The target is a tetratricopeptide repeat protein from Fibrobacter.

Target sequence: MRITRNIVFALLLAISFASANEDLHIADSCYAARAVRAKGDKADAKNAKIMKESYKKAMEDSTVLEAATEGYVKTLYFCFRFVQFDEKKRQLHLDTLMDASRSAYEKFPQNKEIAHVYASTLSMWGSERNVLSSLKEGIAGKVRDVATAAEDWQILGRAHFVLPYVPFLLSWPDEKLADKYLNMALEQNRKDIYNYYFLADLRYDQGRYDDAMEFIVQGLDAGVRPGYILEDKRARWHLKELWKKIDYKHRDKLSPKHQEDGENIRKSIEALKAGNKKKK

Starting minibinder: MDFDELEEFLKRKRREKEKLSPDEIRKIQRFLFRIFRNLIKIEEKEDGFDDLIPDSPDDEKARKKRKAKKMLEALQEFLELVREFIAVLRMR

The two are predicted to dock like this:
């Protein structure tokens, strides 16, 4: 009798696990297809809803809780950045993402994907507050500490570049460390187009326009990854906007090579516009 | 010294009717001038937190409005701290 009850209990546990793993599998498949039916740079809201619901359902199973939680916060982050919503509700959406990513990080501080979302969310949440409120709450320091612990050189390097040095309030941002960490991020992942944009942006701020153009060209040549279609397209847009700024203000300071590279970028943009008109 | 520590320090001085020493006055003045200078630098370099994760291209006008609103809010908080400092200075 005891052995029979254990076999039945084990079968019930196996059935439960299969159900929860199926929800996670469905959610992961929807996440992988998150760019399907996107319009412009915005994802389909119905697909986004399915992803959120499926990950939340999978989180009911403790045996896949970490993977389901990671998927859930990544989905909320993606939705905040790439799904159109009523701008009057911006703060509500950001607060939801903050609560979920903080809770996820507290549960799984060794999960680098969760840490990346949490640090990124901290920075966005801080930007919706005034700079003094963000400093009072220690948000910049939390971004640094989370990125450091996760070895997230992309966020850490970007933070050293964009966060203001404020004596006695925020003393750790350092342009030399920004340069170091952003190059480390590029070495880690030459397919992430944001790494090229972040370095190009740094070179532009330094007045090193030829060096900025080199990163712009490399980033535009890296191509759009099938698993990061909307993310990489947005990074490419930022590279093109930076090129437009260089071309408008500093073209005469570029080498002949980089002036030609700029002309190729212009032709590529014009070709896309011509193609869009032809489809109409 | 941080912003919250100074605010509480000034409120305590006012509550307990304690005057600031000349050394405390100089330190607070230097701190306030540095905050003001850094708020101006942030405006010139754009809001730091907004640029860490680059936004959608379609939201640029809304971003500019949000940044301006947040700068005004920061200035309001700074002016409140300056008011507290002046109130303590004027105590007899």
């Amino acid at each position: 009798m005891r052995i029979t009850r254990n076999i039945v209990f084990a079968l019930l546990l196996a059935i439960s696990f299969a159900s929860a793993n199926e929800d996670l599998h469905i959610a992961d498949s929807c996440y992988a297809a998150r760019a399907v039916r996107a319009k412009g740079d915005k994802a389909d809201a119905k697909n986004a809803k399915i992803m959120k619901e499926s990950y939340k359902k999978a989180m009911e199973d403790s045996t896949v809780l970490e993977a389901a939680t990671e998927g859930y916060v990544k989905t909320l982050y993606f939705c905040f950045r790439f799904v159109q919503f009523d701008e009057k509700k911006r703060q509500l959406h950001l607060d939801t993402l903050m609560d979920a990513s903080r809770s996820a990080y507290e549960k799984f501080p060794q999960n680098k994907e969760i840490a990346h979302v949490y640090a990124s969310t901290l920075s966005m949440w801080g930007s919706e507050r005034n700079v003094l409120s963000s400093l009072k709450e220690g948000i910049a320091g939390k971004v640094r500490d989370v990125a450091t612990a996760a070895e997230d050189w992309q966020i850490l390097g970007r933070a050293h570049f964009v966060l203001p040095y404020v004596p006695f309030l925020l003393s750790w941002p350092d342009e030399k460390l920004a340069d170091k960490y952003l190059n480390m991020a590029l070495e880690q992942n030459r397919k992430d187009i944001y790494n090229y944009y972040f370095l190009a942006d740094l070179r532009y701020d330094q007045g090193r326009y030829d060096d900025a153009m080199e990163f712009i060209v490399q980033g535009l040549d890296a191509g759009v990854r099938p698993g990061y279609i909307l993310e990489d397209k947005r990074a490419r847009w930022h590279l093109k906007e930076l090129w437009k700024k260089i071309d408008y203000k500093h073209r005469d300071k570029l080498s002949p090579k980089h002036q030609e590279d700029g002309e190729n970028i212009r032709k590529s943009i014009e070709a896309l516009k011509a193609g869009n008109k032809k489809k109409k | 010294m941080d912003f919250d520590e100074l605010e509480e320090f000034l409120k305590r001085k006012r509550r307990e009717k304690e005057k600031l020493s000349p050394d405390e006055i100089r330190k607070i003045q230097r701190f306030l001038f540095r905050i003001f200078r850094n708020l101006i630098k942030i405006e010139e370099k754009e809001d730091g937190f907004d640029d860490l994760i680059p936004d959608s291209p379609d939201d640029e006008k809304a971003r500019k409005k949000r940044k301006a609103k947040k700068m005004l809010e920061a200035l309001q908080e700074f002016l409140e701290l300056v008011r507290e400092f002046i109130a303590v200075l004027r105590m007899r």

Every structure and outcome here is computed, so each verdict is a prediction and none comes from an assay.

Round 1 changes the binder's aspartate 51 to methionine. Asp51 lies in a loop and makes a backbone hydrogen bond to the target's Arg158. Applied to the starting design, our first parent, this change is predicted to be neutral for binding. Met51 keeps the bond, probably because a backbone interaction asks little of the side chain. The parent stays.

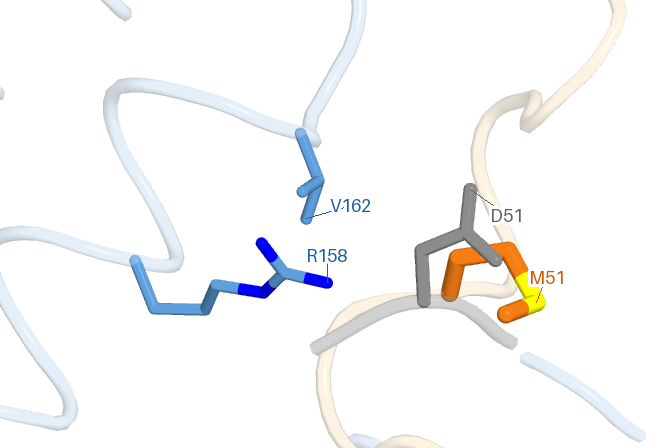
Aspartate 51 to methionine near the target's Arg158 and Val162, with the old side chain gray, the new one orange and target residues blue. Each close-up shows one of several predicted models, with close polar atoms joined by dashes; the description keeps to bonds found in a majority of the models.

Round 2 changes aspartate 4 to serine and glutamate 7 to glutamine in the binder's first helix. Asp4 forms a salt bridge with the target's Lys136, which Glu7 only grazes. What the pair does, basically, is leave predicted binding as it was. The modelled pose is too uncertain to read new contacts from, but neither charge seems essential. We keep the parent.

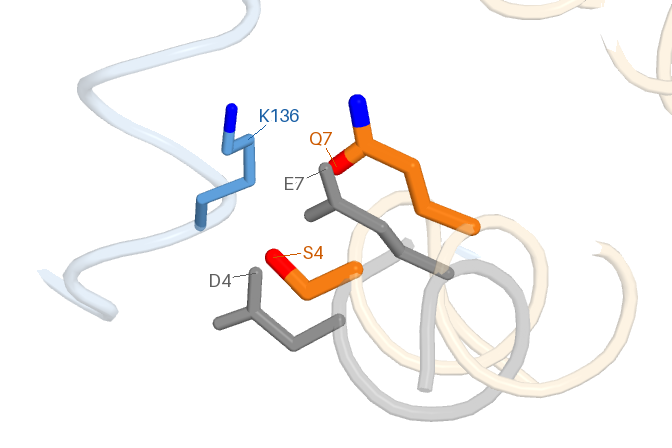
Aspartate 4 to serine and glutamate 7 to glutamine, with the target's Lys136.

Round 3 changes isoleucine 53 to leucine and glutamate 73 to threonine. Ile53, in the loop, rests against the target's Arg81, Ser120 and Met124, while Glu73, in the third helix, touches the target's Asn130. With both in place, predicted binding falls. There is no reliable pose to inspect. Leucine branches differently from isoleucine and may fit less well, but either change could be responsible, and both are dropped.

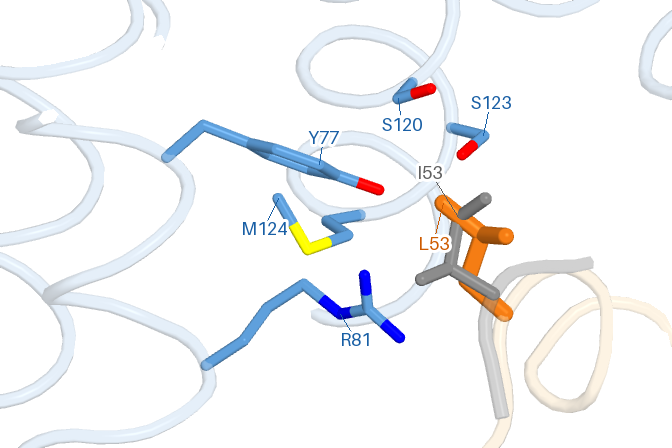
Isoleucine 53 to leucine among the target's Tyr77, Arg81, Ser120, Ser123 and Met124.

In round 4 the binder is changed by taking aspartate 4, the salt-bridge partner of the target's Lys136, to asparagine. What follows for predicted binding is no net effect. Asn4 still touches that lysine and hydrogen bonds to its backbone, while the binder's Glu7 takes over the salt bridge. One polar arrangement seems as good as another here, and the parent stands.

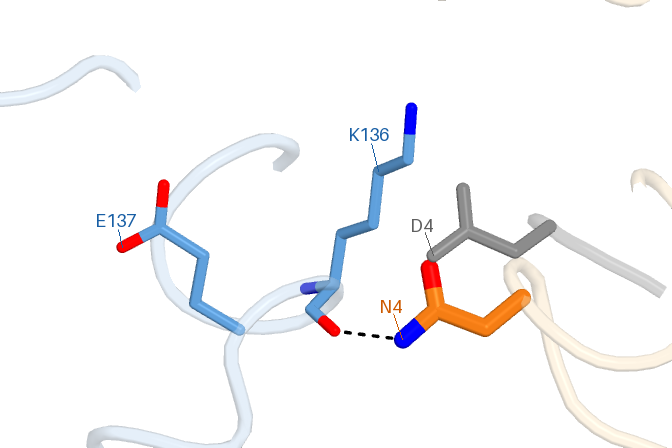
Aspartate 4 to asparagine beside the target's Lys136 and Glu137.

Round 5 changes aspartate 58 to glutamate and glutamate 77 to methionine. Asp58, in the loop, sits near the target's like-charged Asp41. Glu77, in the third helix, hydrogen bonds to the target's Asn130 and Ser133, pairs with Lys136 and touches Leu132. Note on this pair: predicted binding goes up.

Glu58 remains near Asp41, now touching it. Met77 gives up the polar bonds but keeps Leu132, which the binder's Leu39 also reaches, and Glu7 pairs with Lys136. Covering a leucine with nonpolar side chains plausibly helps, although neither change is tested alone. This design becomes the parent.

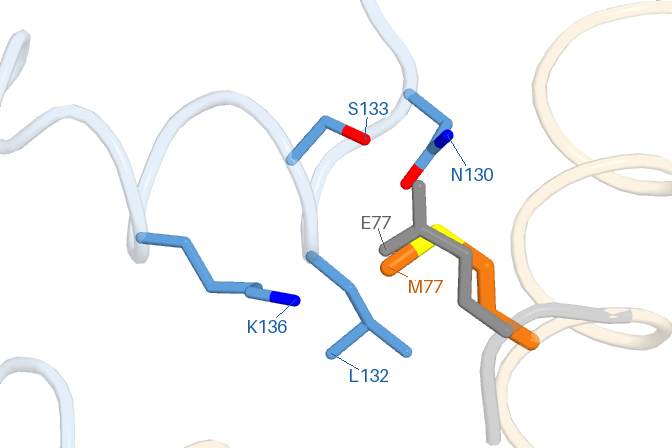
Glutamate 77 to methionine, with the target's Asn130, Leu132, Ser133 and Lys136.

Round 6 changes isoleucine 40 to valine, at a position in the second helix with no lasting target contact. As a variant of the parent, this is predicted to be an equally effective binder. Val40 also stays clear of the target, which probably explains why trimming it matters so little. The change is not kept.

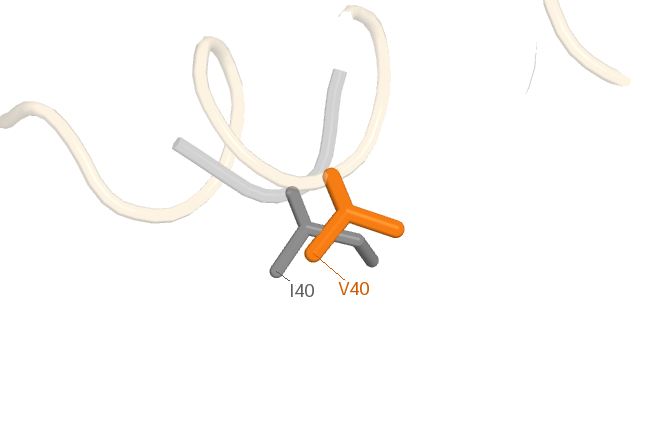
Isoleucine 40 to valine, with no target residue near enough to draw.

Round 7 changes glutamate 7 to aspartate, shortening the side chain that now pairs with the target's Lys136. Applied to this binder, the change is predicted to be neutral. Asp7 makes no steady contact, so the salt bridge appears dispensable, as exposed ion pairs often are. Glu7 stays.

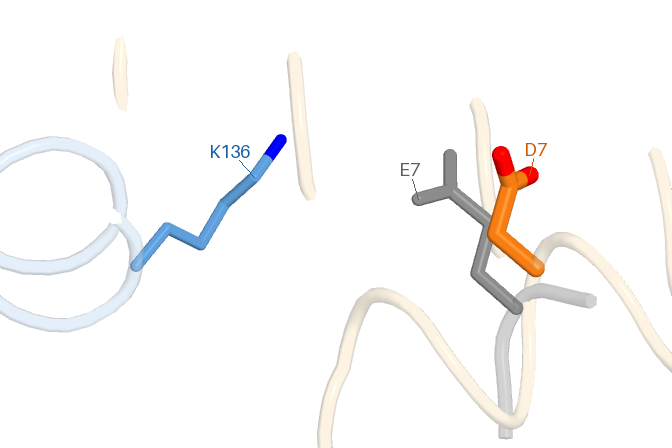
Glutamate 7 to aspartate near the target's Lys136.

Round 8 changes asparagine 38 to threonine and lysine 70 to glutamine. Asn38, in the second helix, only brushes the target's loop at Tyr165, Val166 and Pro167. Lys70, in the third, hydrogen bonds to the backbone of the target's Ser127 and lies along Ser127 to Asn130. What these changes do is boost predicted binding.

Thr38 settles against Val166, a suitable partner for its methyl group. Gln70 keeps the hydrogen bond and still meets Arg129 and Asn130, without bringing a positive charge up to the arginine. The binder's Lys45 also gains a salt bridge to the target's Asp205. Either change could explain the gain, and both enter the parent.

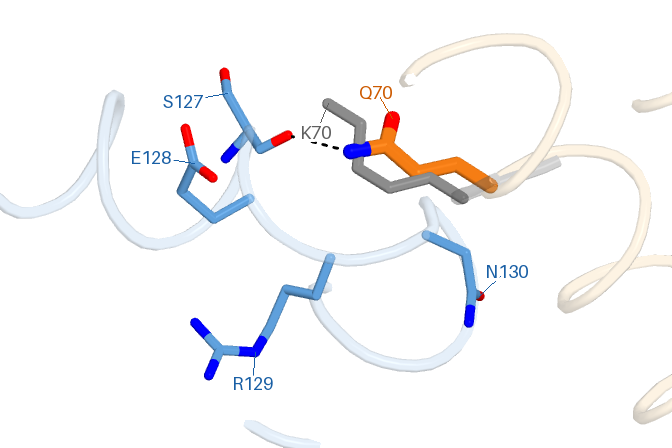
Lysine 70 to glutamine alongside the target's Ser127, Glu128, Arg129 and Asn130.

Round 9 changes phenylalanine 31 to isoleucine and aspartate 47 to asparagine. Phe31, in the second helix, lies against the target's Phe168 and Leu169, and Asp47, in the loop, skims the target's Lys245. With these in place, predicted binding stays level. Ile31 keeps Phe168 but loses Leu169, and Asn47 just grazes the target's Val162. A smaller nonpolar residue may suffice at 31, unless the changes offset each other. Neither is kept.

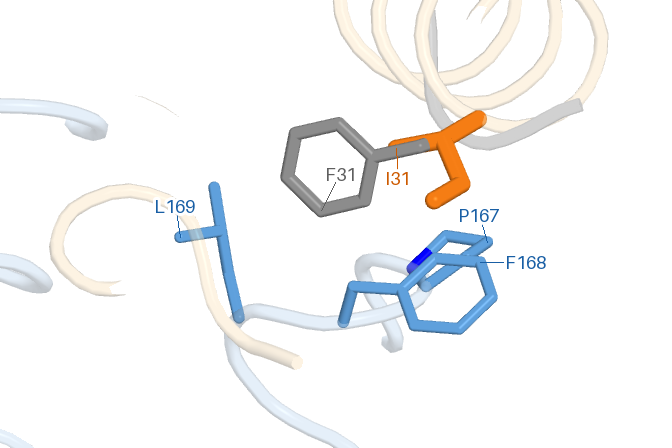
Phenylalanine 31 to isoleucine, with the target's Pro167, Phe168 and Leu169.

In round 10 the binder is changed by taking lysine 67 to threonine. This third-helix lysine has only a glancing contact with the target's Ser127. What follows is a predicted impairment of binding. Thr67 has no steady partner, and so small a difference in contacts does not explain the loss. Threonine's poorer fit to helices is one possibility. Lys67 stays.

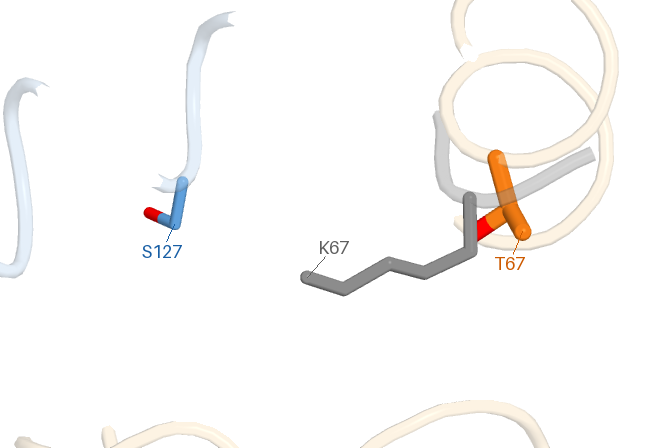
Lysine 67 to threonine near the target's Ser127.

Round 11 changes arginine 34 to glutamate in the second helix, where Arg34 leans on the target's Pro167. Note on this charge reversal: predicted binding goes up. Glu34 touches both Pro167 and Phe168, and the binder's Glu7 regains its intermittent bridge to Lys136. No salt bridge forms at 34 itself, so the shorter side chain may simply fit this loop better. Glu34 joins the parent.

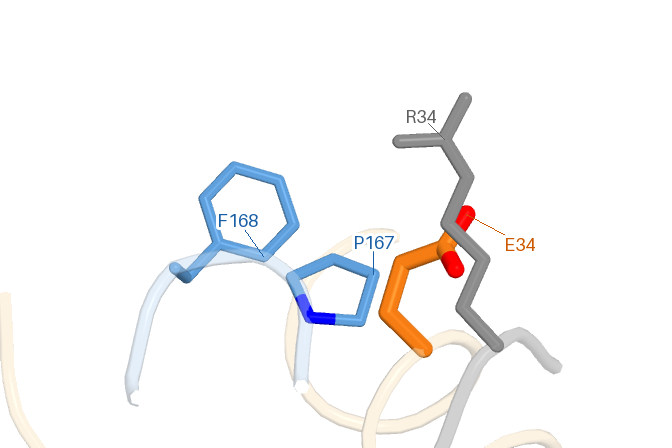
Arginine 34 to glutamate beside the target's Pro167 and Phe168.

Round 12 changes isoleucine 35 to phenylalanine and serine 56 to isoleucine. Ile35, in the second helix, contacts the target's Leu132 and Leu169, while Ser56, in the loop, lightly meets the target's Asp41, Lys42 and Arg234. As a variant of the parent, this is predicted to be a far weaker binder.

Phe35 adds the target's Val166 to its contacts, and Ile56 reaches Arg234 and Trp237. However, the binder's Leu39 loses Leu132, and Asp51 loses its bond to Arg158. Extra bulk at either site may displace its neighbors, so new contacts need not mean a better fit. Both changes are dropped.

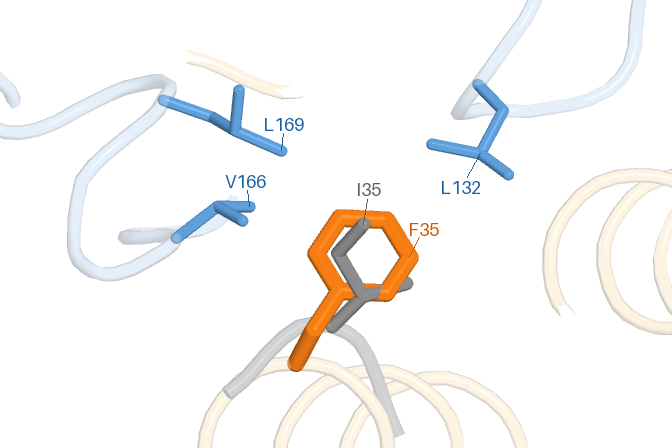
Isoleucine 35 to phenylalanine among the target's Leu132, Val166 and Leu169.

Round 13 changes aspartate 51 to asparagine and methionine 77 to phenylalanine. Asp51 has its backbone bond to the target's Arg158, and Met77 covers the target's Leu132 and Ser133. Applied together, the changes are predicted to be detrimental to binding. Asn51 keeps the bond, while Phe77 retains only Leu132. Since 51 tolerated methionine earlier, suspicion leans toward the rigid ring at 77, though this round cannot settle it. The parent stays.

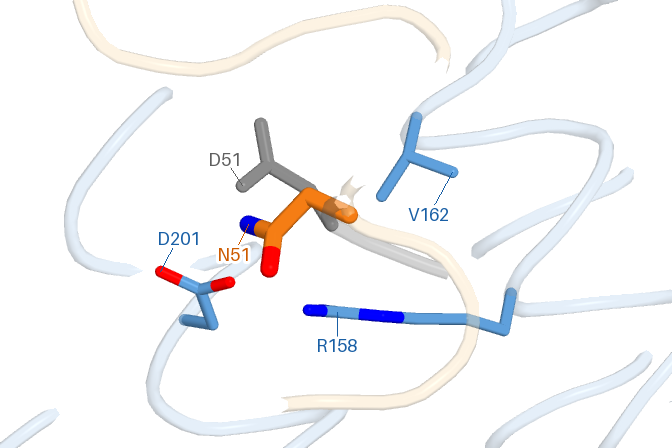
Aspartate 51 to asparagine, with the target's Arg158, Val162 and Asp201.

Round 14 changes serine 56 to valine, at the loop position that skirts the target's Asp41, Lys42 and Arg234. What this does, basically, is boost predicted binding. Val56 rests on Arg234, probably using the nonpolar stretch of that side chain. The binder's Asp51 trades its bond to Arg158 for one to Ser127 and also touches Met124. Valine's gain hints that Phe35 caused the trouble in round 12, although isoleucine may be too large at 56. Val56 is carried forward.

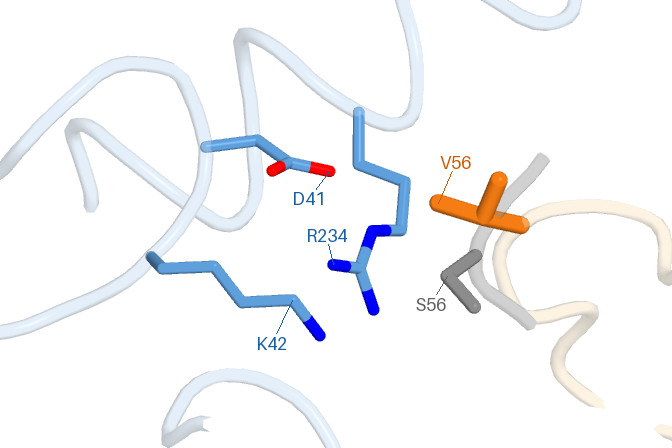
Serine 56 to valine near the target's Asp41, Lys42 and Arg234.

Round 15 changes aspartate 50 to glutamate. Asp50, in the loop, makes only faint contact with the target's Ser123, Ser127 and Val162. With glutamate in place, predicted binding stays level. The longer side chain reaches Val162, but a charged residue presumably gains little from a nonpolar partner. We keep Asp50.

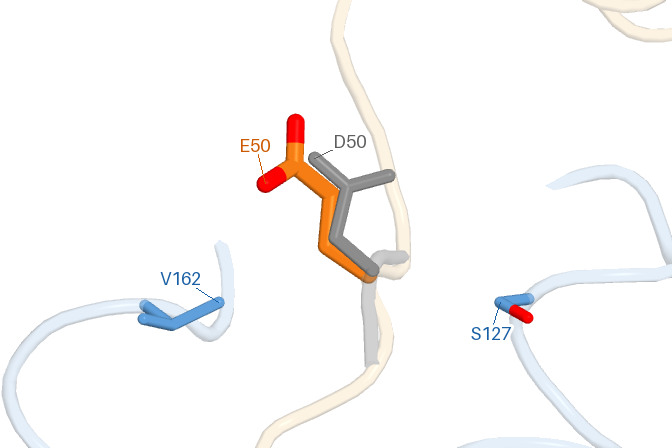
Aspartate 50 to glutamate, with the target's Ser127 and Val162.

In round 16 the binder's loop is changed by taking glycine 48 to proline and aspartate 51 to isoleucine. Gly48 grazes the target's Val162 and Pro164, while Asp51 touches Met124 and hydrogen bonds to Ser127. What follows for predicted binding is impairment.

Pro48 stays at the margin. Ile51 moves in against the target's Ser123, Val143, Arg158, Ala159 and Leu163, and the binder's Leu52 loses both Ala159 and its backbone bond to Arg158. Isoleucine may be competing for the leucine's place, or proline may restrict the loop's shape. Neither change is kept.

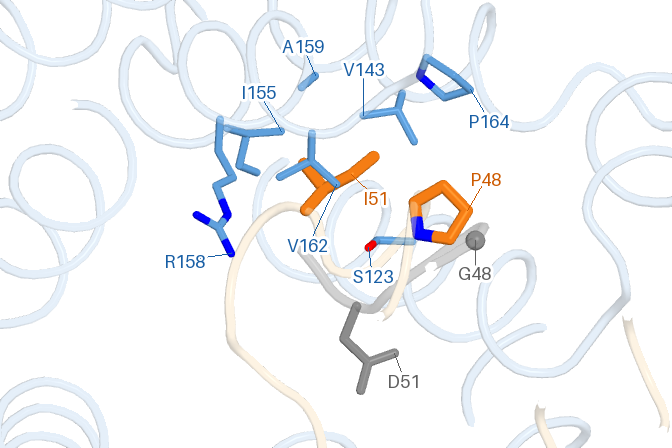
Glycine 48 to proline and aspartate 51 to isoleucine, with the old binder laid onto the new pose near the target's Ser123, Val143, Arg158, Ala159 and Val162.

Round 17 changes arginine 66 to lysine in the third helix, where Arg66 hydrogen bonds to the backbone of the target's Ser127. Note on this change: predicted binding stays put. Lys66 instead forms a salt bridge with the target's Glu128, apparently an even trade. The parent is retained.

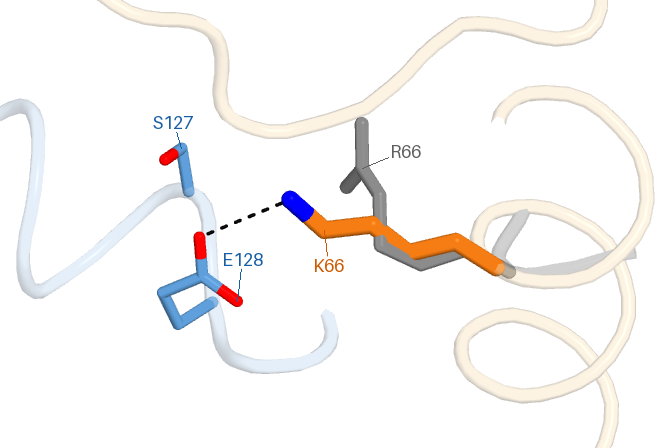
Arginine 66 to lysine beside the target's Ser127 and Glu128.

The best design overall is the one from round 14, carrying Glu34, Thr38, Val56, Glu58, Gln70 and Met77. It is predicted to bind far better than the starting design, and its interface is modelled with confidence.

Final minibinder: MDFDELEEFLKRKRREKEKLSPDEIRKIQRFLFEIFRTLIKIEEKEDGFDDLIPDVPEDEKARKKRKAKQMLEALQMFLELVREFIAVLRMR

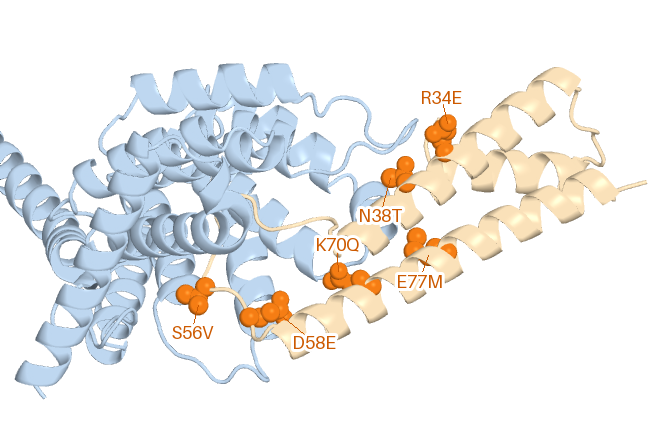
The whole final complex, with the target pale blue, the binder pale orange and side chains that differ from the start as orange spheres.

The predictions favor a binder that lays a largely nonpolar loop along the target's helices. The binder's Phe49 meets the target's Ile139, Ala140 and Leu163, and Leu52 meets Ala159 and Val162. Ile53 and Pro54 lie against the target's Tyr194 and Phe198, while the loop's backbone hydrogen bonds to Arg81, Ser123, Arg158 and His238. Most of these binder residues are never varied, so their importance is inferred from the structure. At 56, valine is favored over serine against the target's Arg234.

On the binder's helices, the favored arrangement covers the target's Leu132 with nonpolar Phe3, Leu39, Ala74 and Met77. Phe31, Glu34, Ile35 and Thr38 line the target's loop from Val166 to Leu169, and a neutral polar Gln70 sits beside its Arg129 and Asn130. The salt bridges from 4 and 7 to the target's Lys136 appear negotiable.

The predictions disfavor threonine at 67. They also argue for caution with aromatic rings at 35 and 77, and with loop changes such as Pro48, Ile51 and Leu53, although each of these is seen only alongside another change.